Q: A tyrosine in a loop of the target, cysteine dioxygenase from Gammaproteobacteria, meets all three binding loops of this nanobody.

The target is: MSGVSKLLYRFTAGRPCRLIHRHKNERYLERYWLGRVFGVTAYLHRFVARDADDWVHDHPWGWSVAIVLTGRYQEERLKWFDPAVGWTSVFRVLRAGRINIIRGQDFHRITDCQPETWTLFIHGPRRKGWGFLEKSEAVVCYYQPYDTAVSHQWHTRVPTGRNADRAPLPRAA

The starting binder is: EVQLVESGGGLVQAGGSLRLSCVASGITGGLFYMAWYRQPPGNERDWVATIYLRRTYYADSVKGRFTVSRDNAKNTLYLQMNSLEPEDTATYYCWDDDEYIWGQGTLVTVSS

A model of the two together, with the target as the first chain:
Amino acid sequence: MSGVSKLLYRFTAGRPCRLIHRHKNERYLERYWLGRVFGVTAYLHRFVARDADDWVHDHPWGWSVAIVLTGRYQEERLKWFDPAVGWTSVFRVLRAGRINIIRGQDFHRITDCQPETWTLFIHGPRRKGWGFLEKSEAVVCYYQPYDTAVSHQWHTRVPTGRNADRAPLPRAA
Amino acid sequence: EVQLVESGGGLVQAGGSLRLSCVASGITGGLFYMAWYRQPPGNERDWVATIYLRRTYYADSVKGRFTVSRDNAKNTLYLQMNSLEPEDTATYYCWDDDEYIWGQGTLVTVSS
């Protein structure tokens, strides 16, 4: 475990912490609220399990940036897709110090990550709807909208990191 | 503001069935990521079932007996509980993952 990870864990003890679980309520991701200024929002993300997102998805923001602070993850990003034909993807690994720029029209998902990976995630204002891209037997791919119009602020309702059931620091390897 | 209100709890004999409802107010787009949890007397709150988009997931202890579903026209999440057993006795809670809120709970008591 890196010294950067220890510092981030201690810093986030006082920050609003949303726990994001996988199926069957398994630990996956911790999202820590940093703030919002003029429509620009920042989080810290801590990946706590070696796992993947289920589906590729786009984003409601015109732009977003993920900066890997420690650890690494693998991303699948679509180069193109067509409902009648399919899609092609590029896979790449982003390591500490790398910057991942994600535009609202980009479809991507995390396909693997090193546990105890921390990223700084920054995004702009909401500009569009968003959703997930799934394959189906009737078509090669299917866009499932995630059309919540609710703009509630989850960060006002979550505990801080120290009070949340967040994953403990791993022991040194 | 989203608020969740559970109902449908009560006393039922073992082998019986109950249907729980969770009505969400303040929703304008639909119920996409919702779950049921339960807290047995004197115990921690346990996960029961999740509905996420078009998919459902269940704890092993309830699989095959419980069914989660929703009616977006009524902004209502359901939990159909069949073949109830005394160990299913708990307060059942509705959870909205998008808003990060709980309902107040509804008590289910299964008598032998």
């Amino acid at each position: 475990m890196s010294g950067v990870s220890k510092l981030l864990y201690r810093f986030t003890a006082g920050r609003p912490c949303r726990l994001i679980h996988r199926h069957k309520n398994e630990r996956y991701l911790e999202r820590y609220w940093l703030g919002r200024v003029f429509g620009v929002t920042a989080y810290l993300h801590r990946f706590v399990a070696r796992d993947a997102d289920d589906w590729v998805h786009d984003h409601p923001w015109g732009w977003s940036v993920a900066i890997v602070l420690t650890g690494r993850y693998q991303e699948e990003r679509l180069k193109w897709f067509d409902p009648a034909v399919g899609w092609t993807s590029v896979f790449r690994v982003l390591r500490a110090g790398r910057i991942n720029i994600i535009r609202g029209q980009d479809f991507h998902r995390i396909t693997d990550c090193q546990p105890e990976t921390w990223t700084l995630f920054i995004h702009g204002p909401r500009r569009k709807g968003w959703g997930f891209l799934e394959k189906s037997e009737a078509v090669v791919c299917y866009y499932q909208p995630y059309d919540t119009a609710v703009s509630h602020q989850w960060h006002t309702r979550v505990p801080t990191g120290r009070n949340a059931d967040r994953a403990p620091l791993p022991r040194a390897a | 503001e989203v608020q969740l209100v559970e109902s449908g709890g009560g006393l039922v004999q073992a082998g019986g069935s109950l249907r729980l409802s969770c009505v969400a107010s303040g929703i304008t787009g639909g119920l996409f990521y919702m779950a049921w949890y339960r807290q047995p007397p004197g115990n921690e709150r346990d996960w029961v079932a999740t509905i996420y988009l078009r998919r459902t997931y269940y704890a092993d202890s309830v699989k095959g007996r419980f069914t989660v579903s929703r009616d977006n026209a009524k902004n209502t999440l359901y939990l159909q509980m069949n073949s109830l057993e005394p160990e299913d006795t708990a307060t059942y809670y509705c959870w909205d993952d998008d808003e990060y809120i709980w309902g107040q709970g509804t008590l289910v008591t299964v008598s032998s």

What surrounds that tyrosine?

A: Target Y146 shares the site with aromatic W55 and F132, the H23 loop, and two arginines, R18 and R157. Numbering is sequential along each chain. Every structure and binding effect here is computed rather than measured. Each mutant is compared with the template, the best design so far.

Q: What does D98V+E99Q+Y100H do in the binder's CDR3?

A: D98 hydrogen-bonds to target Y146, E99 forms a salt bridge with target R157, and Y100 rests on target R18 and V158. The mutant scores far below the template. No reliable pose emerges, so contacts cannot explain the drop.

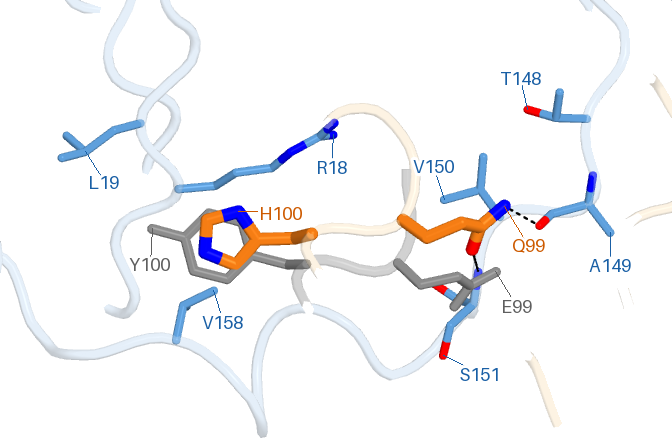
E99Q and Y100H near target R18, V150 and V158, with old side chains gray, new ones orange and target residues blue. Only one of the repeated predictions is pictured each time, with dashes for its possible hydrogen bonds; the text follows the consensus of the predictions, so the two can differ.

Q: And R55E+Y57F+D97E+D98S?

A: In CDR2, R55 lies against target W55 and Y57 hydrogen-bonds to target H23. D97 pairs with target R18, and D98 with target Y146. This one underperforms in silico. The pose shifts, the H23 bond and R18 salt bridge disappear, and binder E55 sits near target E134, where repulsion may add to the cost.

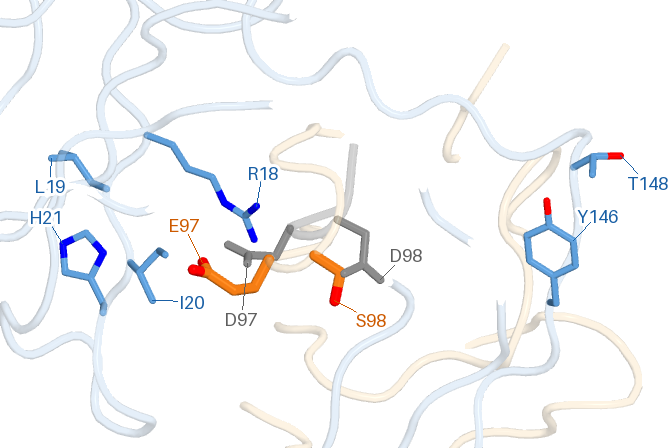
D97E and D98S near target R18 and Y146.

Q: How about F32L+L53G+D98S?

A: All three old residues touch target Y146, with F32 in CDR1 also reaching target T148, and L53 in CDR2 target F132. The mutant scores about level with the template. G53 has no lasting contact, but S98 bonds to the target's S151 backbone and D97 to its Y146, perhaps compensating.

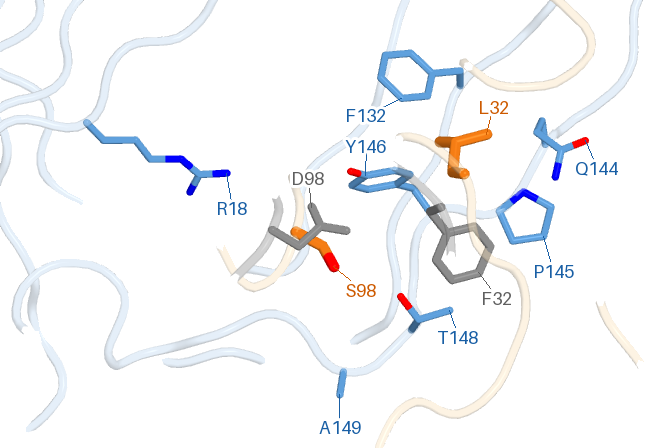
D98S and F32L near target F132, Y146 and T148.

Q: What comes of G29D+D97N+D98E+Y100R?

A: G29 in CDR1 grazes target D147 to A149, D97 and Y100 engage target R18, and D98 bonds to target Y146. The result scores below the template, with an uncertain pose. Removing an acid and adding an arginine beside R18 could be electrostatically unfavorable.

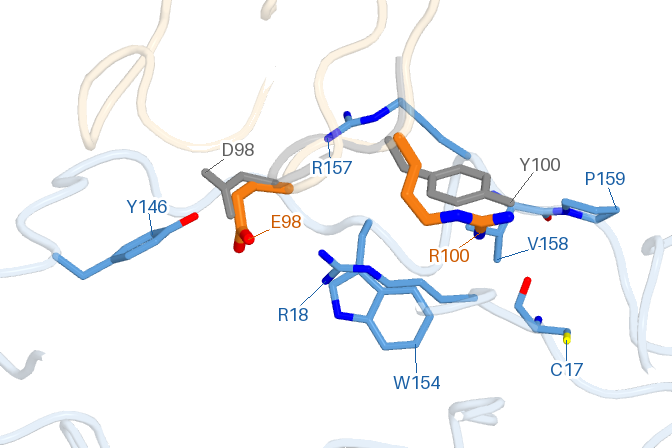
Y100R and D98E overlaid on the template's pose, near target R18, Y146 and R157.

Q: And Y33V+R55N+D97G?

A: Y33 in CDR1 bonds to the target's H21 backbone, R55 meets its W55, and D97 pairs with its R18. The mutant underperforms heavily in silico and cannot be placed reliably. Valine and glycine lack the polar groups behind two of those contacts, which may matter.

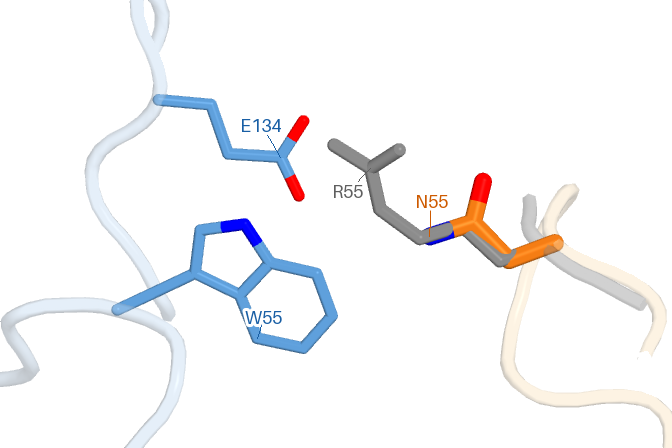
R55N overlaid on the template's pose, near target W55 and E134.

Q: What about Y33K alone?

A: This replaces the tyrosine bonded to target H21. It scores above the template, so K33 is carried forward. Lysine keeps the bond. Its charged amine may suit a backbone carbonyl better than a hydroxyl does, though the contacts alone don't explain the gain.

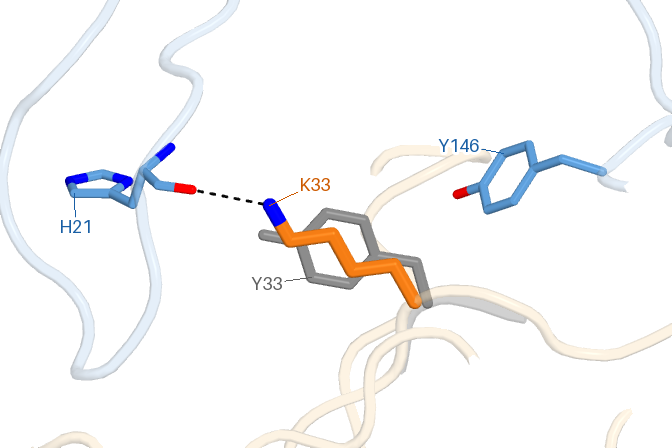
Y33K near target H21 and Y146.

Q: How does T50N+Y52I+D98G+Y100I fare?

A: T50 in CDR2 has no stable partner, Y52 and D98 lean on target Y146, and Y100 covers target R18 and V158. The mutant outperforms the template in silico and replaces it. N50 bonds to the target's H23 backbone, I52 fits against its H23 and W55, and G98 makes only glancing contact. I100 adds target W154 and R157, suggesting that a branched hydrocarbon fits well among the ring and arginine stems. No single edit can take the credit.

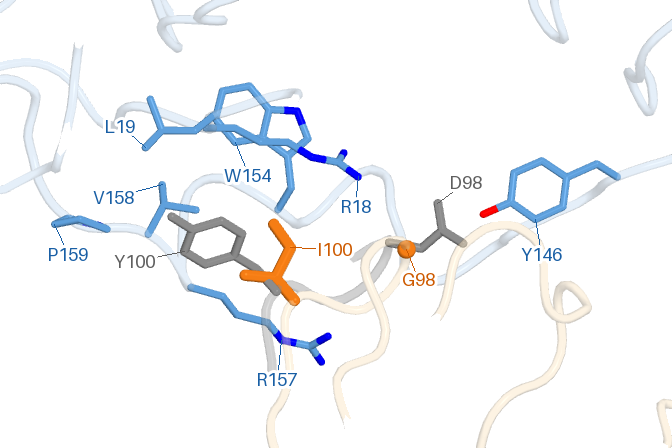
Y100I and D98G near target R18, Y146, W154 and R157.

Q: What happens with T28I+G30D+F32L+K33N in CDR1?

A: T28 and G30 skim the target loop around D147, F32 sits on target F132 and Y146, and K33 bonds to target H21. This scores far below the template. D30 and L32 contact Y146, but N33 disengages, N50 loses its bond to target H23, and I100 leaves target R157. Asparagine may be too short for position 33.

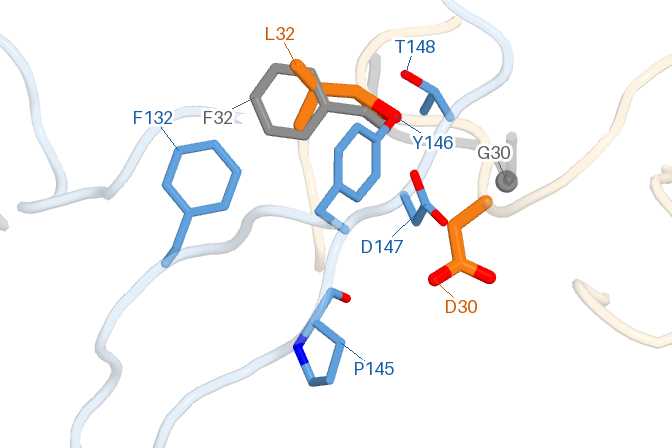
F32L and G30D near target F132, Y146 and D147.

Q: And L53V by itself?

A: L53 nestles against target W55, F132 and Q144. Valine underperforms in silico. It trades target Q144 for Y142 as the pose shifts, and that rearrangement may be the cost. Size alone is a doubtful explanation, since glycine is tolerated in an earlier combination.

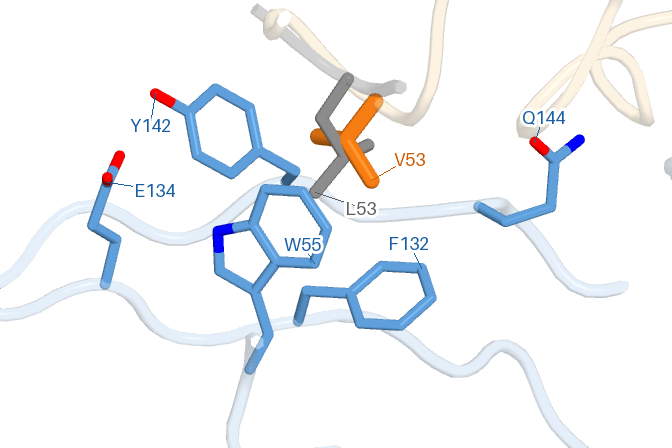
L53V near target W55, F132, Y142 and Q144.

Q: What of L31P+I52L+G98R?

A: L31 in CDR1 brushes target Y146, I52 contacts target H23 and W55, and G98 lies lightly against target R18, Y146 and S151. Together the edits score below the template. L52 keeps only W55, R98 finds no steady partner, and I100 loses target R157, so thinner packing is a plausible cause.

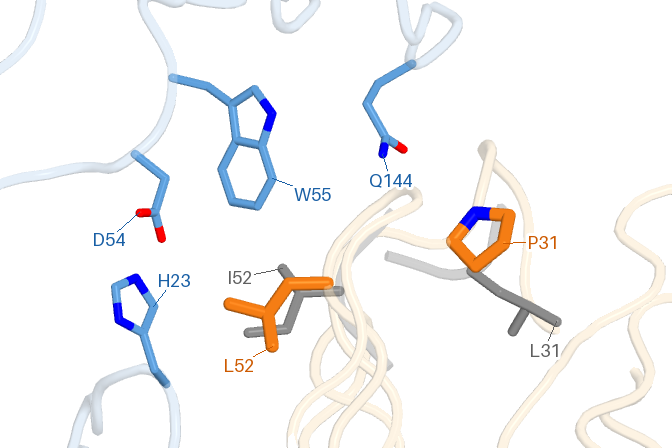
I52L and L31P near target H23, W55 and Q144.

Q: And L31R+K33D+Y57F?

A: L31 is at the edge of target Y146, K33 bonds to target H21, and Y57 lies on target H23 and K24. The mutant underperforms by a wide margin in silico. D33 makes no lasting contact, F57 loses K24, and N50's bond to H23 goes. A short acid probably substitutes poorly for lysine near a backbone carbonyl, although that edit is not isolated.

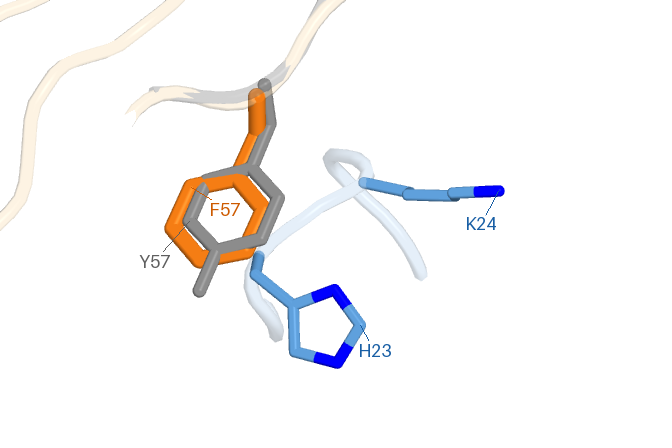
Y57F near target H23 and K24.

Q: What does T28N+L53G+R54K+D97G give?

A: T28 grazes target D147 and A149, and L53 meets target W55, F132 and Q144. R54 and D97 form salt bridges with target E134 and R18, respectively. The combination scores far below the template and has no dependable pose. Stripping side chains from CDR2 and CDR3 at once may remove too much support.

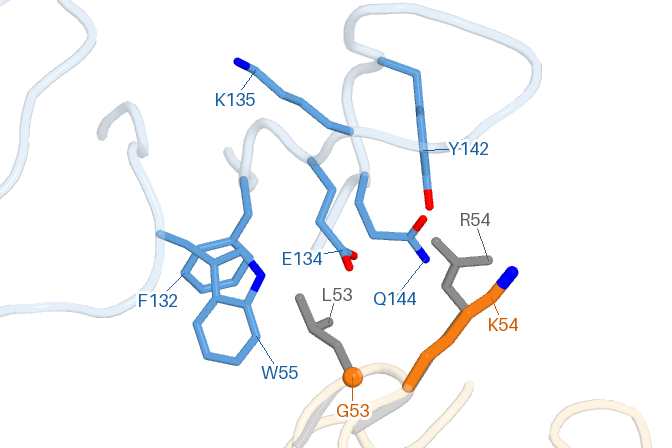
L53G and R54K overlaid on the template's pose, near target W55, F132 and E134.

Q: How about F32G+L53F+D97E+E99Q?

A: F32 and L53 share target F132, while D97 and E99 pair with target R18 and R157. The score is essentially unchanged. Both salt bridges vanish in a shifted pose, but the binder's backbone still bonds to both arginines. F53 and K33 now cover target F132 and Y146, possibly offsetting the losses.

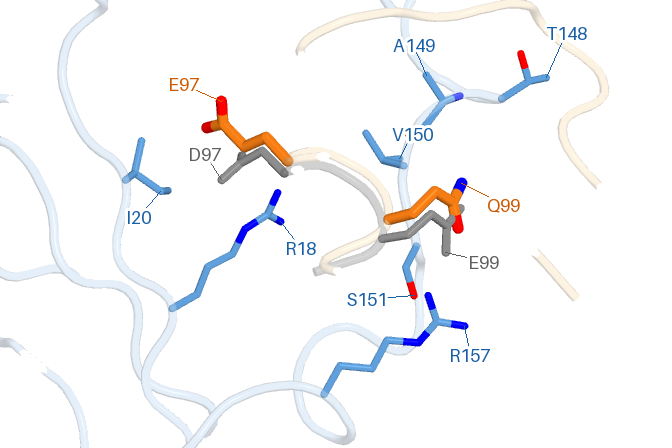
E99Q and D97E near target R18, A149 and R157.

Q: And G29A+F32L+Y58L?

A: G29 shares a backbone hydrogen bond with target D147, F32 rests on target F132 and Y146, and Y58 in CDR2 has no regular contact. This mutant scores above the template and takes its place. A29 meets target Y146, L32 meets target Q144 and Y146, and L58 just reaches target K24. K33 gives up target H21 to lie against F132 and Y146, and G98's backbone bonds to Y146. A closer fit around that tyrosine may explain the joint gain.

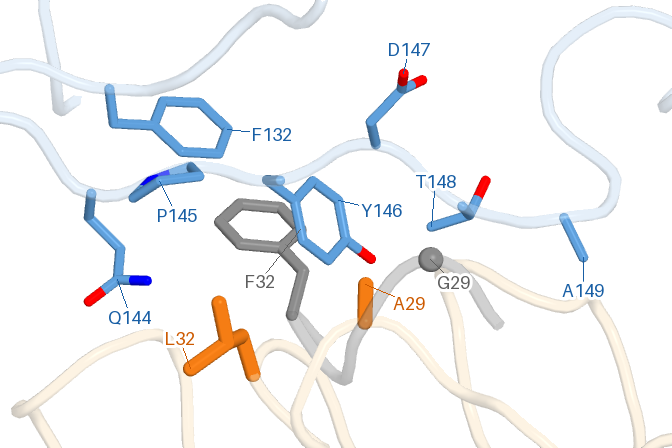
F32L and G29A near target F132, Q144, Y146 and D147.

Q: What does Y57H do?

A: Y57 lies across target H23 and K24. Histidine scores on a par with it, and the template stays. H57 keeps both contacts and adds a bond to the H23 backbone, which may merely replace a bond to water.

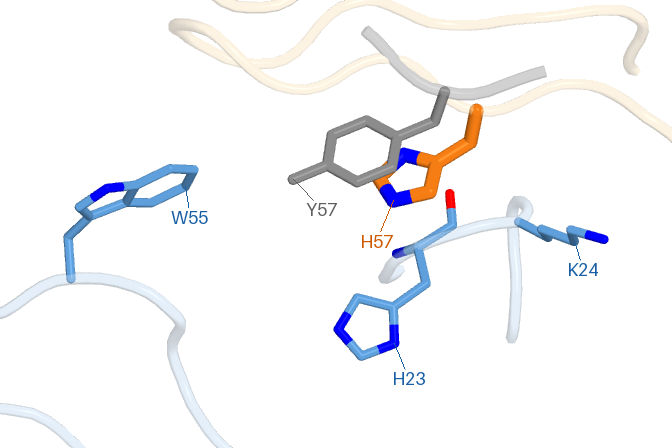
Y57H near target H23, K24 and W55.

Q: Which design is best overall?

A: The one carrying G29A+F32L+Y33K+T50N+Y52I+Y58L+D98G+Y100I. It scores far above the start, with a confidently predicted interface.

Its sequence is: EVQLVESGGGLVQAGGSLRLSCVASGITAGLLKMAWYRQPPGNERDWVANIILRRTYLADSVKGRFTVSRDNAKNTLYLQMNSLEPEDTATYYCWDDGEIIWGQGTLVTVSS

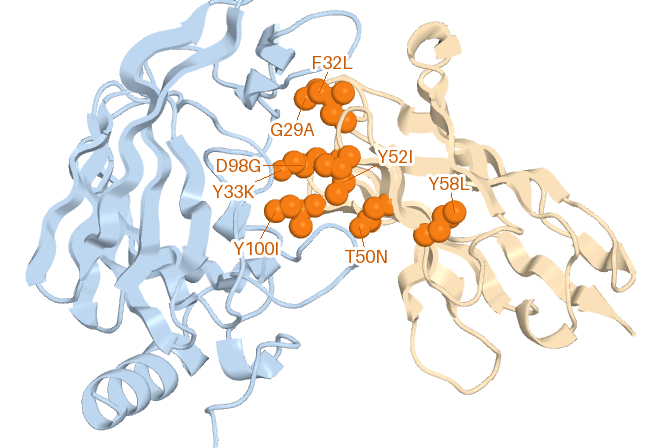
The whole final complex, with the target pale blue, the binder pale orange and side chains that differ from the start as orange spheres.

Q: What does this target want from a binder?

A: The predictions favor close packing around target Y146, F132 and W55, supplied by binder A29, L32, K33, I52 and L53. Lysine at 33, long and able to pack or hydrogen-bond, is the only gain shown in isolation. In CDR3 they favor aspartate at 97 facing target R18, backbone bonds from G98 and E99, and a branched hydrophobic side chain at 100 beside target W154. Polar N50 and a ring at 57 hold target H23, framework Y37 and W47 hold target N25, and binder R54 bonds to target Y142.

They disfavor valine at 53. With less certainty, because the edits come in groups, they also disfavor short side chains at 33, glycine or asparagine at 97, an acid at 55, and arginine at 98 or 100 near the target's own arginines.